Mutating a nanobody against a P-II family nitrogen regulator

The target, a P-II family nitrogen regulator from a Planctomycetota bacterium: MPLHWFLAGRCADVSLRFEAIVRPQKAEQLCIALSDTDMVRALQAIECQGSGTRSPTAGSEADLLPKVALTGIIEDDDAEAVLEILRHHASTGRRGDGKIFLSRVVSES

The starting nanobody, numbered sequentially along its chain: QVQLQESGGGLVQPGGSLRLSCAASGSIFRFLRMGWYRQPPGKQREWVATIFASGGAIYADSVKGRFAISRDNAKNTVYLQMNDLKPEDTAVYYCNAPEGVPRSWGQGTQVTVSS

Co-folded model of the target and the binder:
Amino acid sequence: MPLHWFLAGRCADVSLRFEAIVRPQKAEQLCIALSDTDMVRALQAIECQGSGTRSPTAGSEADLLPKVALTGIIEDDDAEAVLEILRHHASTGRRGDGKIFLSRVVSES
Amino acid sequence: QVQLQESGGGLVQPGGSLRLSCAASGSIFRFLRMGWYRQPPGKQREWVATIFASGGAIYADSVKGRFAISRDNAKNTVYLQMNDLKPEDTAVYYCNAPEGVPRSWGQGTQVTVSS
Repeated sequence: MPLHWFLAGRCADVSLRFEAIVRPQKAEQLCIALSDTDMVRALQAIECQGSGTRSPTAGSEADLLPKVALTGIIEDDDAEAVLEILRHHASTGRRGDGKIFLSRVVSES
Repeated sequence: QVQLQESGGGLVQPGGSLRLSCAASGSIFRFLRMGWYRQPPGKQREWVATIFASGGAIYADSVKGRFAISRDNAKNTVYLQMNDLKPEDTAVYYCNAPEGVPRSWGQGTQVTVSS
């Protein structure tokens, strides 16, 4: 992309929606950490059940585990900082640690 | 509303240190989180560190343990102490605050790490 094209677009601000699927034990501390930063608007925590990378080998369809989906809206320039907070607080060093998704916000009202 | 001016860049050998300063104007400085960002040659600007109004700080993995961000609210100034500098730290460094939509960026201060 040419530099002048890039400069023409720099006046536009971009919002992202993150979704972090975390273990319930991590959700409270993440909510506190995110709330203290003033980087996140519309922070929500939704209790859910999810499958991770672990599956039983046979016989059970009840392999969903309790999870919490944390969602919020952030500015693009804050995305790396927010991801660092999410990664630091969500990780246990085990397989099945949370998943983080980022989406571009097209509009909001 | 807030005007920011970076300084303190220069040429330094690998393993060396520099301290960057970000002088701010405006009455709301002590209420703002402040960030350092850098743009390496030919790459997009990337986040380096953030200091919150409370004084807490977070860092990108690539600089954790080597860089320290601090603030002096009496002087309306944010600092970035950079130690154990590596060639990959070469970039134009910018400070910025989440004021104005979109955020405006100054000229920055050049840091070059070269033997």

The site was largely acidic. It included the target's helical Thr37, Asp77, Asp78, Glu80, Ala81, Glu84, Ile85 and Arg87, Glu75 on a strand, and Asp38 and Met39 in a loop. The nanobody met it with both its CDR loops and its framework. Nothing was measured: all structures and binding effects were computational predictions. Each step mutated the best design so far, called the parent.

Step 1 put asparagine in place of Pro102 and lysine in place of Arg103, both in CDR3. It seemed that these left predicted affinity far lower. Pro102 had rested on the target's Ala12, while Arg103 had formed salt bridges with its Glu75 and Asp78 and lain against Asp77. The variant found no reliable docking position.

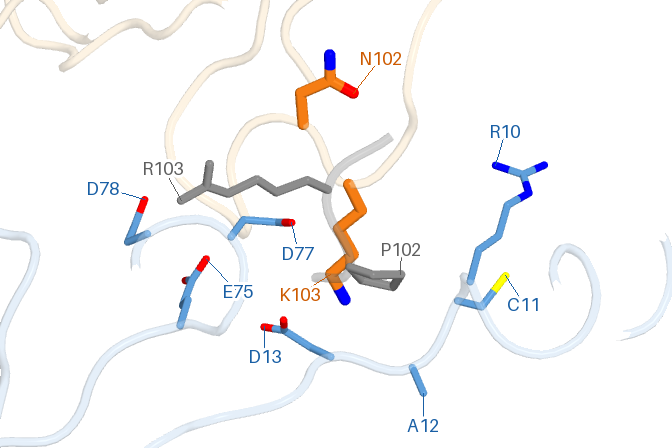
Lys103 and Asn102 on the parent's pose near target Ala12, Glu75, Asp77 and Asp78, with old side chains gray, new ones orange and target residues blue. These views use one predicted model apiece and draw its polar contacts as dashes; the text goes by what most predictions agree on, which may be fewer bonds.

Carrying histidine in place of Arg33 in CDR1 and serine in place of Pro102, the step 2 binder was predicted to bind far worse. Arg33 had paired with the target's Asp38 and Asp78, hydrogen-bonded to the Asp38 backbone and touched Met39. Histidine, shorter and mostly neutral, may have been a poor substitute, but the binder's placement was too uncertain to tell.

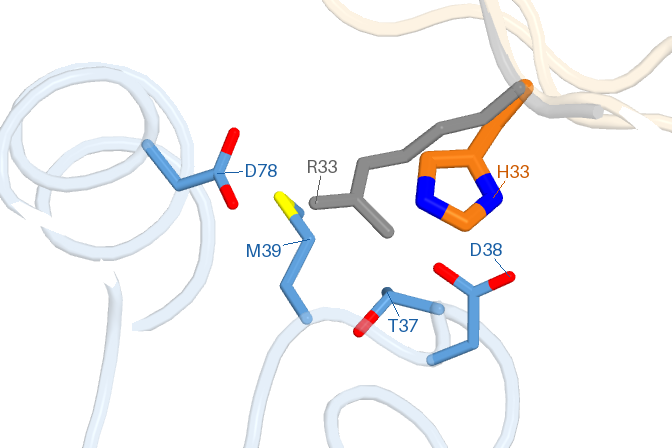
His33 on the parent's pose near target Thr37, Asp38, Met39 and Asp78.

Assuming the binder acquired aspartate in place of Phe52 in CDR2 and glutamine in place of Arg103, as in step 3, the modelled complex would be far less stable. Phe52 had covered the target's Thr37 and Met39. The pair removed that ring and a positive charge while bringing negative charge to an acidic site. No convincing complex emerged.

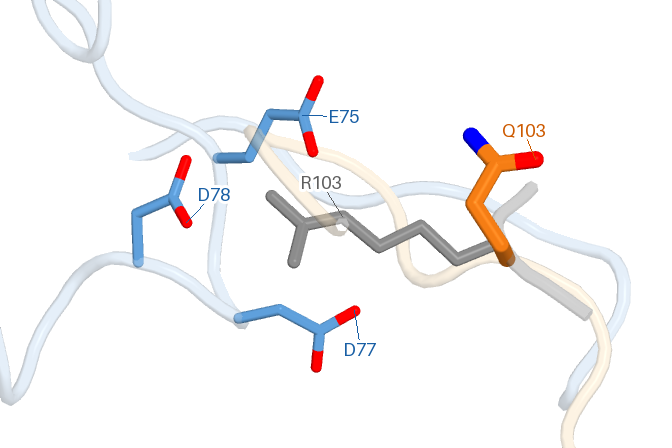
Gln103 on the parent's pose near target Glu75, Asp77 and Asp78.

In step 4, tyrosine in place of Phe52 and arginine in place of Pro102 sharply lowered predicted binding. One added a hydroxyl beside the target's Met39, and the other put a long, charged chain near its Ala12. Without a dependable structure, neither could be singled out.

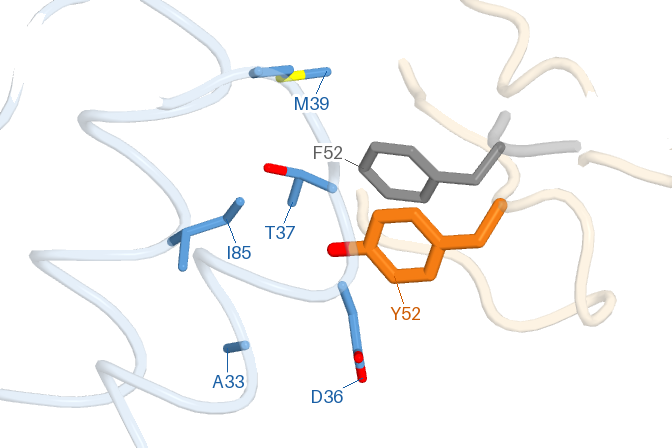
Tyr52 near target Thr37, Met39 and Ile85.

Step 5 tried lysine in place of both Pro102 and Arg103. This appeared to leave computed affinity much lower, with no settled binding mode. Extra positive charge evidently did not suffice, even facing the target's Glu75 and Asp78.

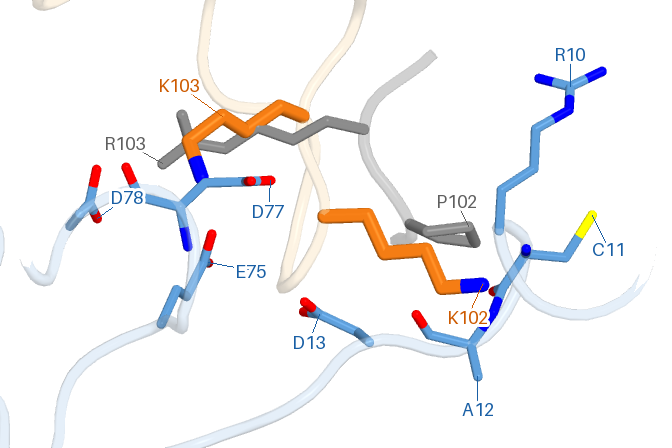
Lys102 and Lys103 on the parent's pose near target Ala12, Glu75, Asp77 and Asp78.

With methionine in place of Pro102 and lysine in place of Arg103, the step 6 binder was expected to bind far worse, and could not be placed reliably. Three different residues at 102 had now fared alike beside Lys103. Lysine keeps the charge but lacks arginine's broad guanidinium group, which may have been needed to span the target's carboxylates.

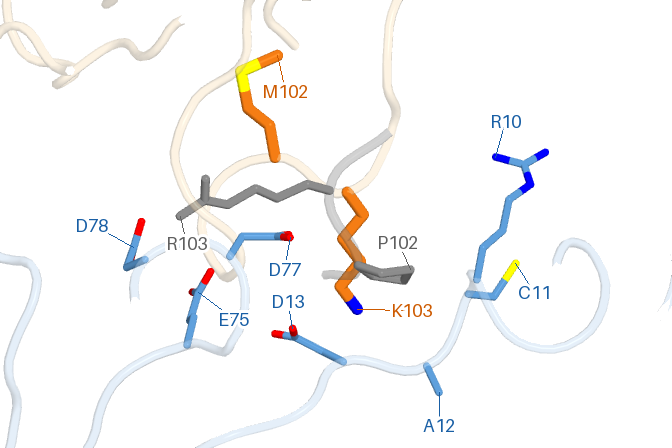
Met102 and Lys103 on the parent's pose near target Ala12, Glu75, Asp77 and Asp78.

Were the binder to acquire serine in place of Leu32 in CDR1, as in step 7, the predicted complex would be more stable. Neither residue touched the target consistently, so contacts did not explain the gain. This variant became the parent.

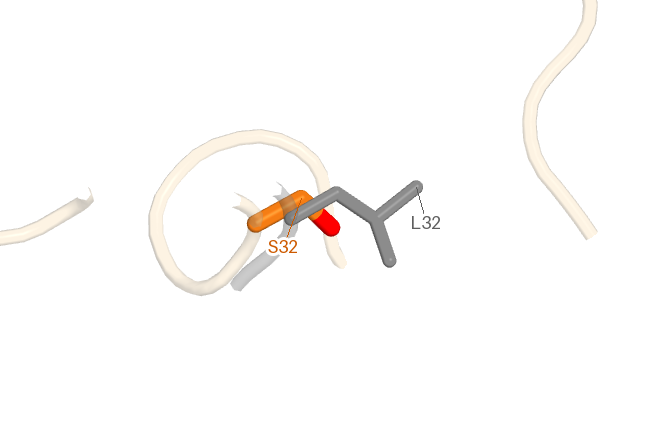
Ser32 in place of leucine, with no target residue near enough to draw.

In step 8, valine in place of Ala57 in CDR2 and aspartate in place of Val101 in CDR3 kept predicted binding about steady. Position 57 had no lasting target contact either way. Val101 had leaned on the target's Asp13, whereas the aspartate only grazed Ala12, and the binder's Trp105 gained contact with target Asp77. The parent was retained.

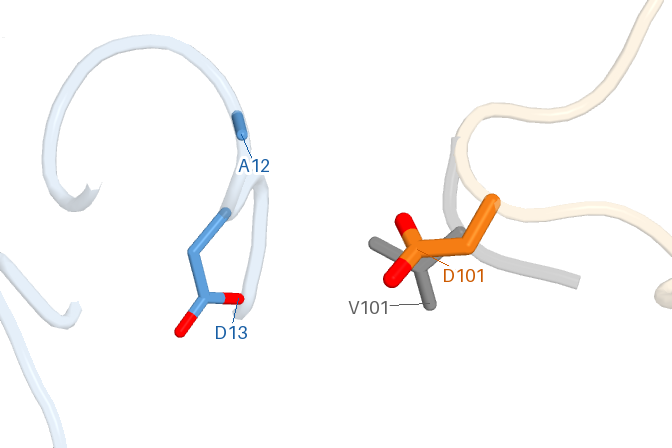
Asp101 near target Ala12 and Asp13.

Step 9 tested aspartate in place of Phe52 alone. It seemed to leave predicted affinity far lower, with no credible docking. A small, charged side chain presumably could not replace the ring against the target's Thr37 and Met39. This mutation could by itself have accounted for step 3.

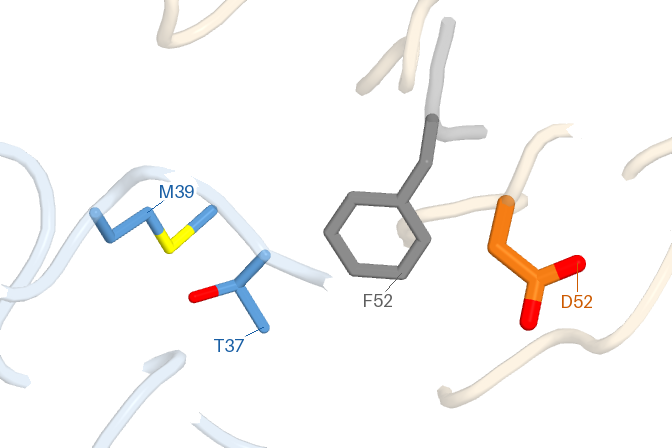
Asp52 near target Thr37 and Met39.

Carrying isoleucine in place of Val101 and lysine in place of Arg103, the step 10 binder was modelled as binding far worse, in no definite position. Isoleucine was a modest change beside the target's Asp13, and Pro102 was intact, so suspicion fell again on losing arginine's hold on target Glu75 and Asp78.

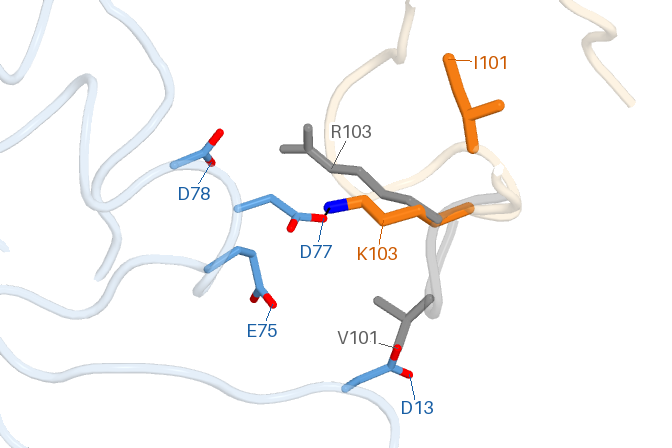
Ile101 and Lys103 near target Asp13, Glu75, Asp77 and Asp78.

Given asparagine in place of Ile58 in CDR2 and phenylalanine in place of Pro102 in step 11, the computed complex would be far less stable. Ile58 had nestled against the target's Ala81 and Ile85, a nonpolar patch unlikely to suit an amide. The binder's position was unresolved, however, and the bulky ring may also have mattered.

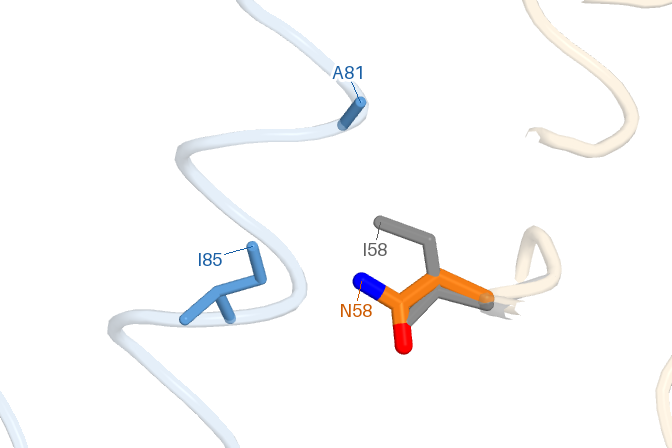
Asn58 on the parent's pose near target Ala81 and Ile85.

In step 12, tyrosine in place of Arg33 and aspartate in place of Val101 greatly lowered predicted binding, leaving no trustworthy structure. The pair removed the salt bridges to the target's Asp38 and Asp78 and added an acid. Asp101 had been tolerated in step 8, but with Arg33 present.

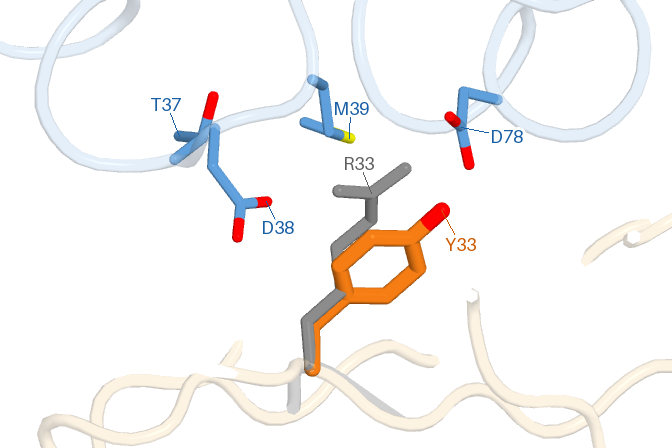
Tyr33 on the parent's pose near target Thr37, Asp38, Met39 and Asp78.

Step 13 put asparagine in place of Ser54 in CDR2 and lysine in place of Pro98 in CDR3. Together they appeared to leave predicted affinity higher. Pro98 had only brushed the target's Glu75, whereas Lys98 lay against it and formed a salt bridge. Position 54 made no steady contact before or after. The binder's Arg45 also paired with target Asp77, while Pro102 left target Ala12. The new salt bridges were a plausible cause, though neither mutation was tested alone. Both were carried forward.

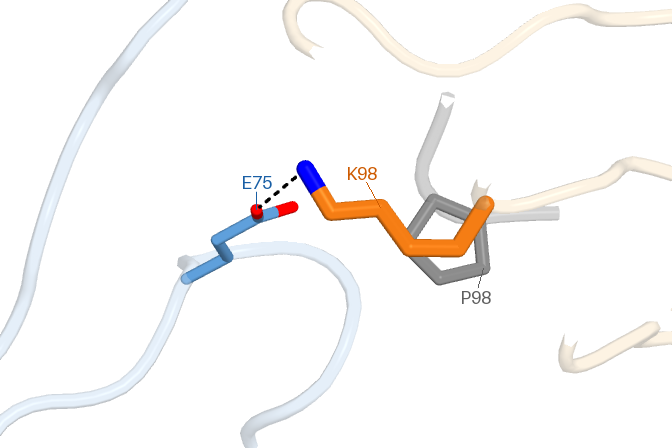
Lys98 near target Glu75.

Carrying tyrosine in place of Arg33 and serine in place of Pro102, the step 14 binder was predicted to bind better. Tyr33 gave up arginine's salt bridges but packed against the target's Met39 and Asp78 and hydrogen-bonded to Asp78. The binder's Ser32 now touched and hydrogen-bonded to target Asp38, while Lys98 kept its salt bridge but lost its packing. Pro102 had only skimmed target Asp13, and serine made no regular contact. Both mutations had appeared in poorer variants, so context evidently mattered; perhaps Lys98 now offset the lost charge. This became the parent.

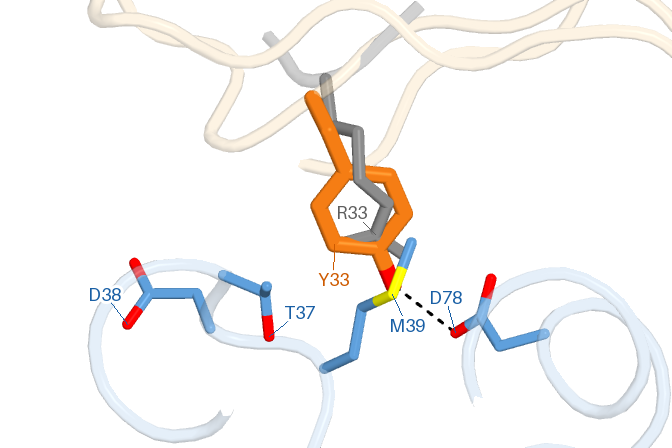
Tyr33 near target Thr37, Asp38, Met39 and Asp78.

Assuming the binder acquired phenylalanine in place of Tyr33, as in step 15, the modelled complex would be less stable. The ring still met the target's Met39 and Asp78, but the hydrogen bond to Asp78 vanished, and the binder's Arg103 stopped packing against target Asp77. Since only a hydroxyl was removed, that bond probably contributed. Tyrosine stayed.

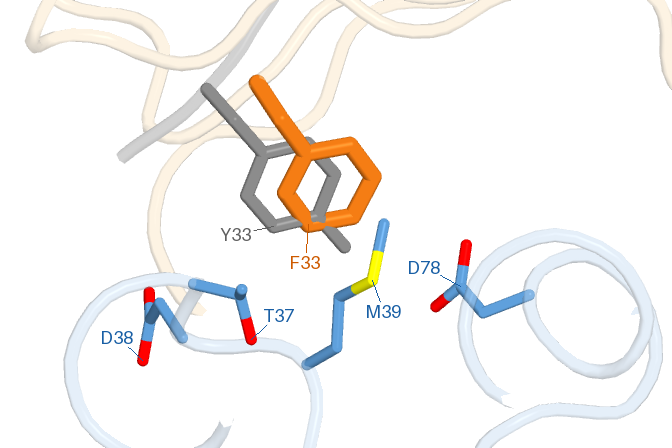
Phe33 near target Thr37, Asp38, Met39 and Asp78.

In step 16, lysine in place of Ser32 and asparagine in place of Arg103 steeply lowered predicted binding. Ser32 had hydrogen-bonded to the target's Asp38, and Arg103 had bridged its Glu75, Asp77 and Asp78. With both replaced, no reliable complex was found.

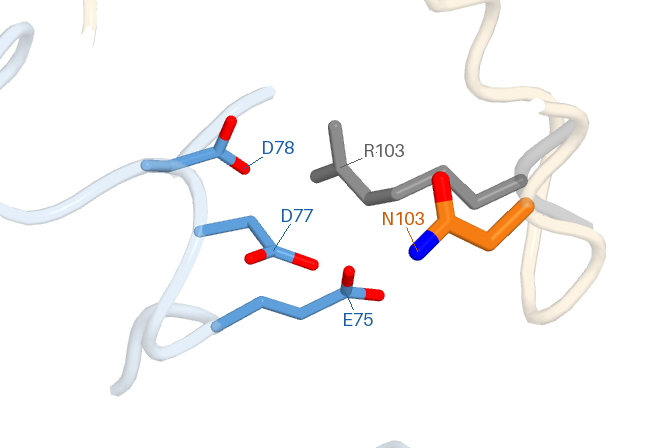
Asn103 on the parent's pose near target Glu75, Asp77 and Asp78.

The best design was that of step 14, carrying Ser32, Tyr33, Asn54, Lys98 and Ser102. It was predicted to bind far better than the starting nanobody, with moderate confidence in its interface.

Its sequence: QVQLQESGGGLVQPGGSLRLSCAASGSIFRFSYMGWYRQPPGKQREWVATIFANGGAIYADSVKGRFAISRDNAKNTVYLQMNDLKPEDTAVYYCNAKEGVSRSWGQGTQVTVSS

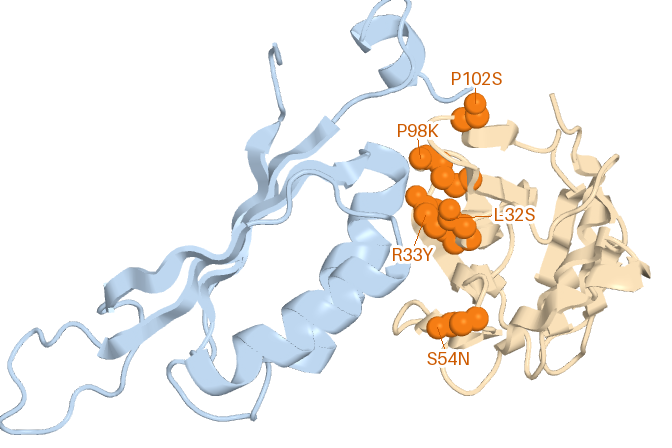
The whole final complex, with the target pale blue, the binder pale orange and side chains differing from the start as orange spheres.

The predictions favored positive charge facing the target's Glu75, Asp77 and Asp78, supplied by the binder's Arg103, Lys98 and Arg45. Every variant lacking Arg103 fared far worse, even with lysine there, although it was never mutated alone. They also favored hydroxyl groups: the binder's Tyr33 for target Asp78, and its small Ser32 for target Asp38.

Nonpolar cover came from the binder's Phe52 on target Thr37 and Met39, and its Ile58 on target Ala81 and Ile85. Further framework contacts went untested: Tyr37 and Trp105 met target Asp77, Trp47 lay along target Glu80, Ala81 and Glu84, and Asp61 and Lys64 paired with target Arg87 and Glu84 respectively. The binder's Pro102 proved dispensable in the final context. The predictions argued for avoiding an acid at binder position 52, loss of the hydroxyl at 33, replacement of Arg103 and, less certainly, a polar side chain at 58.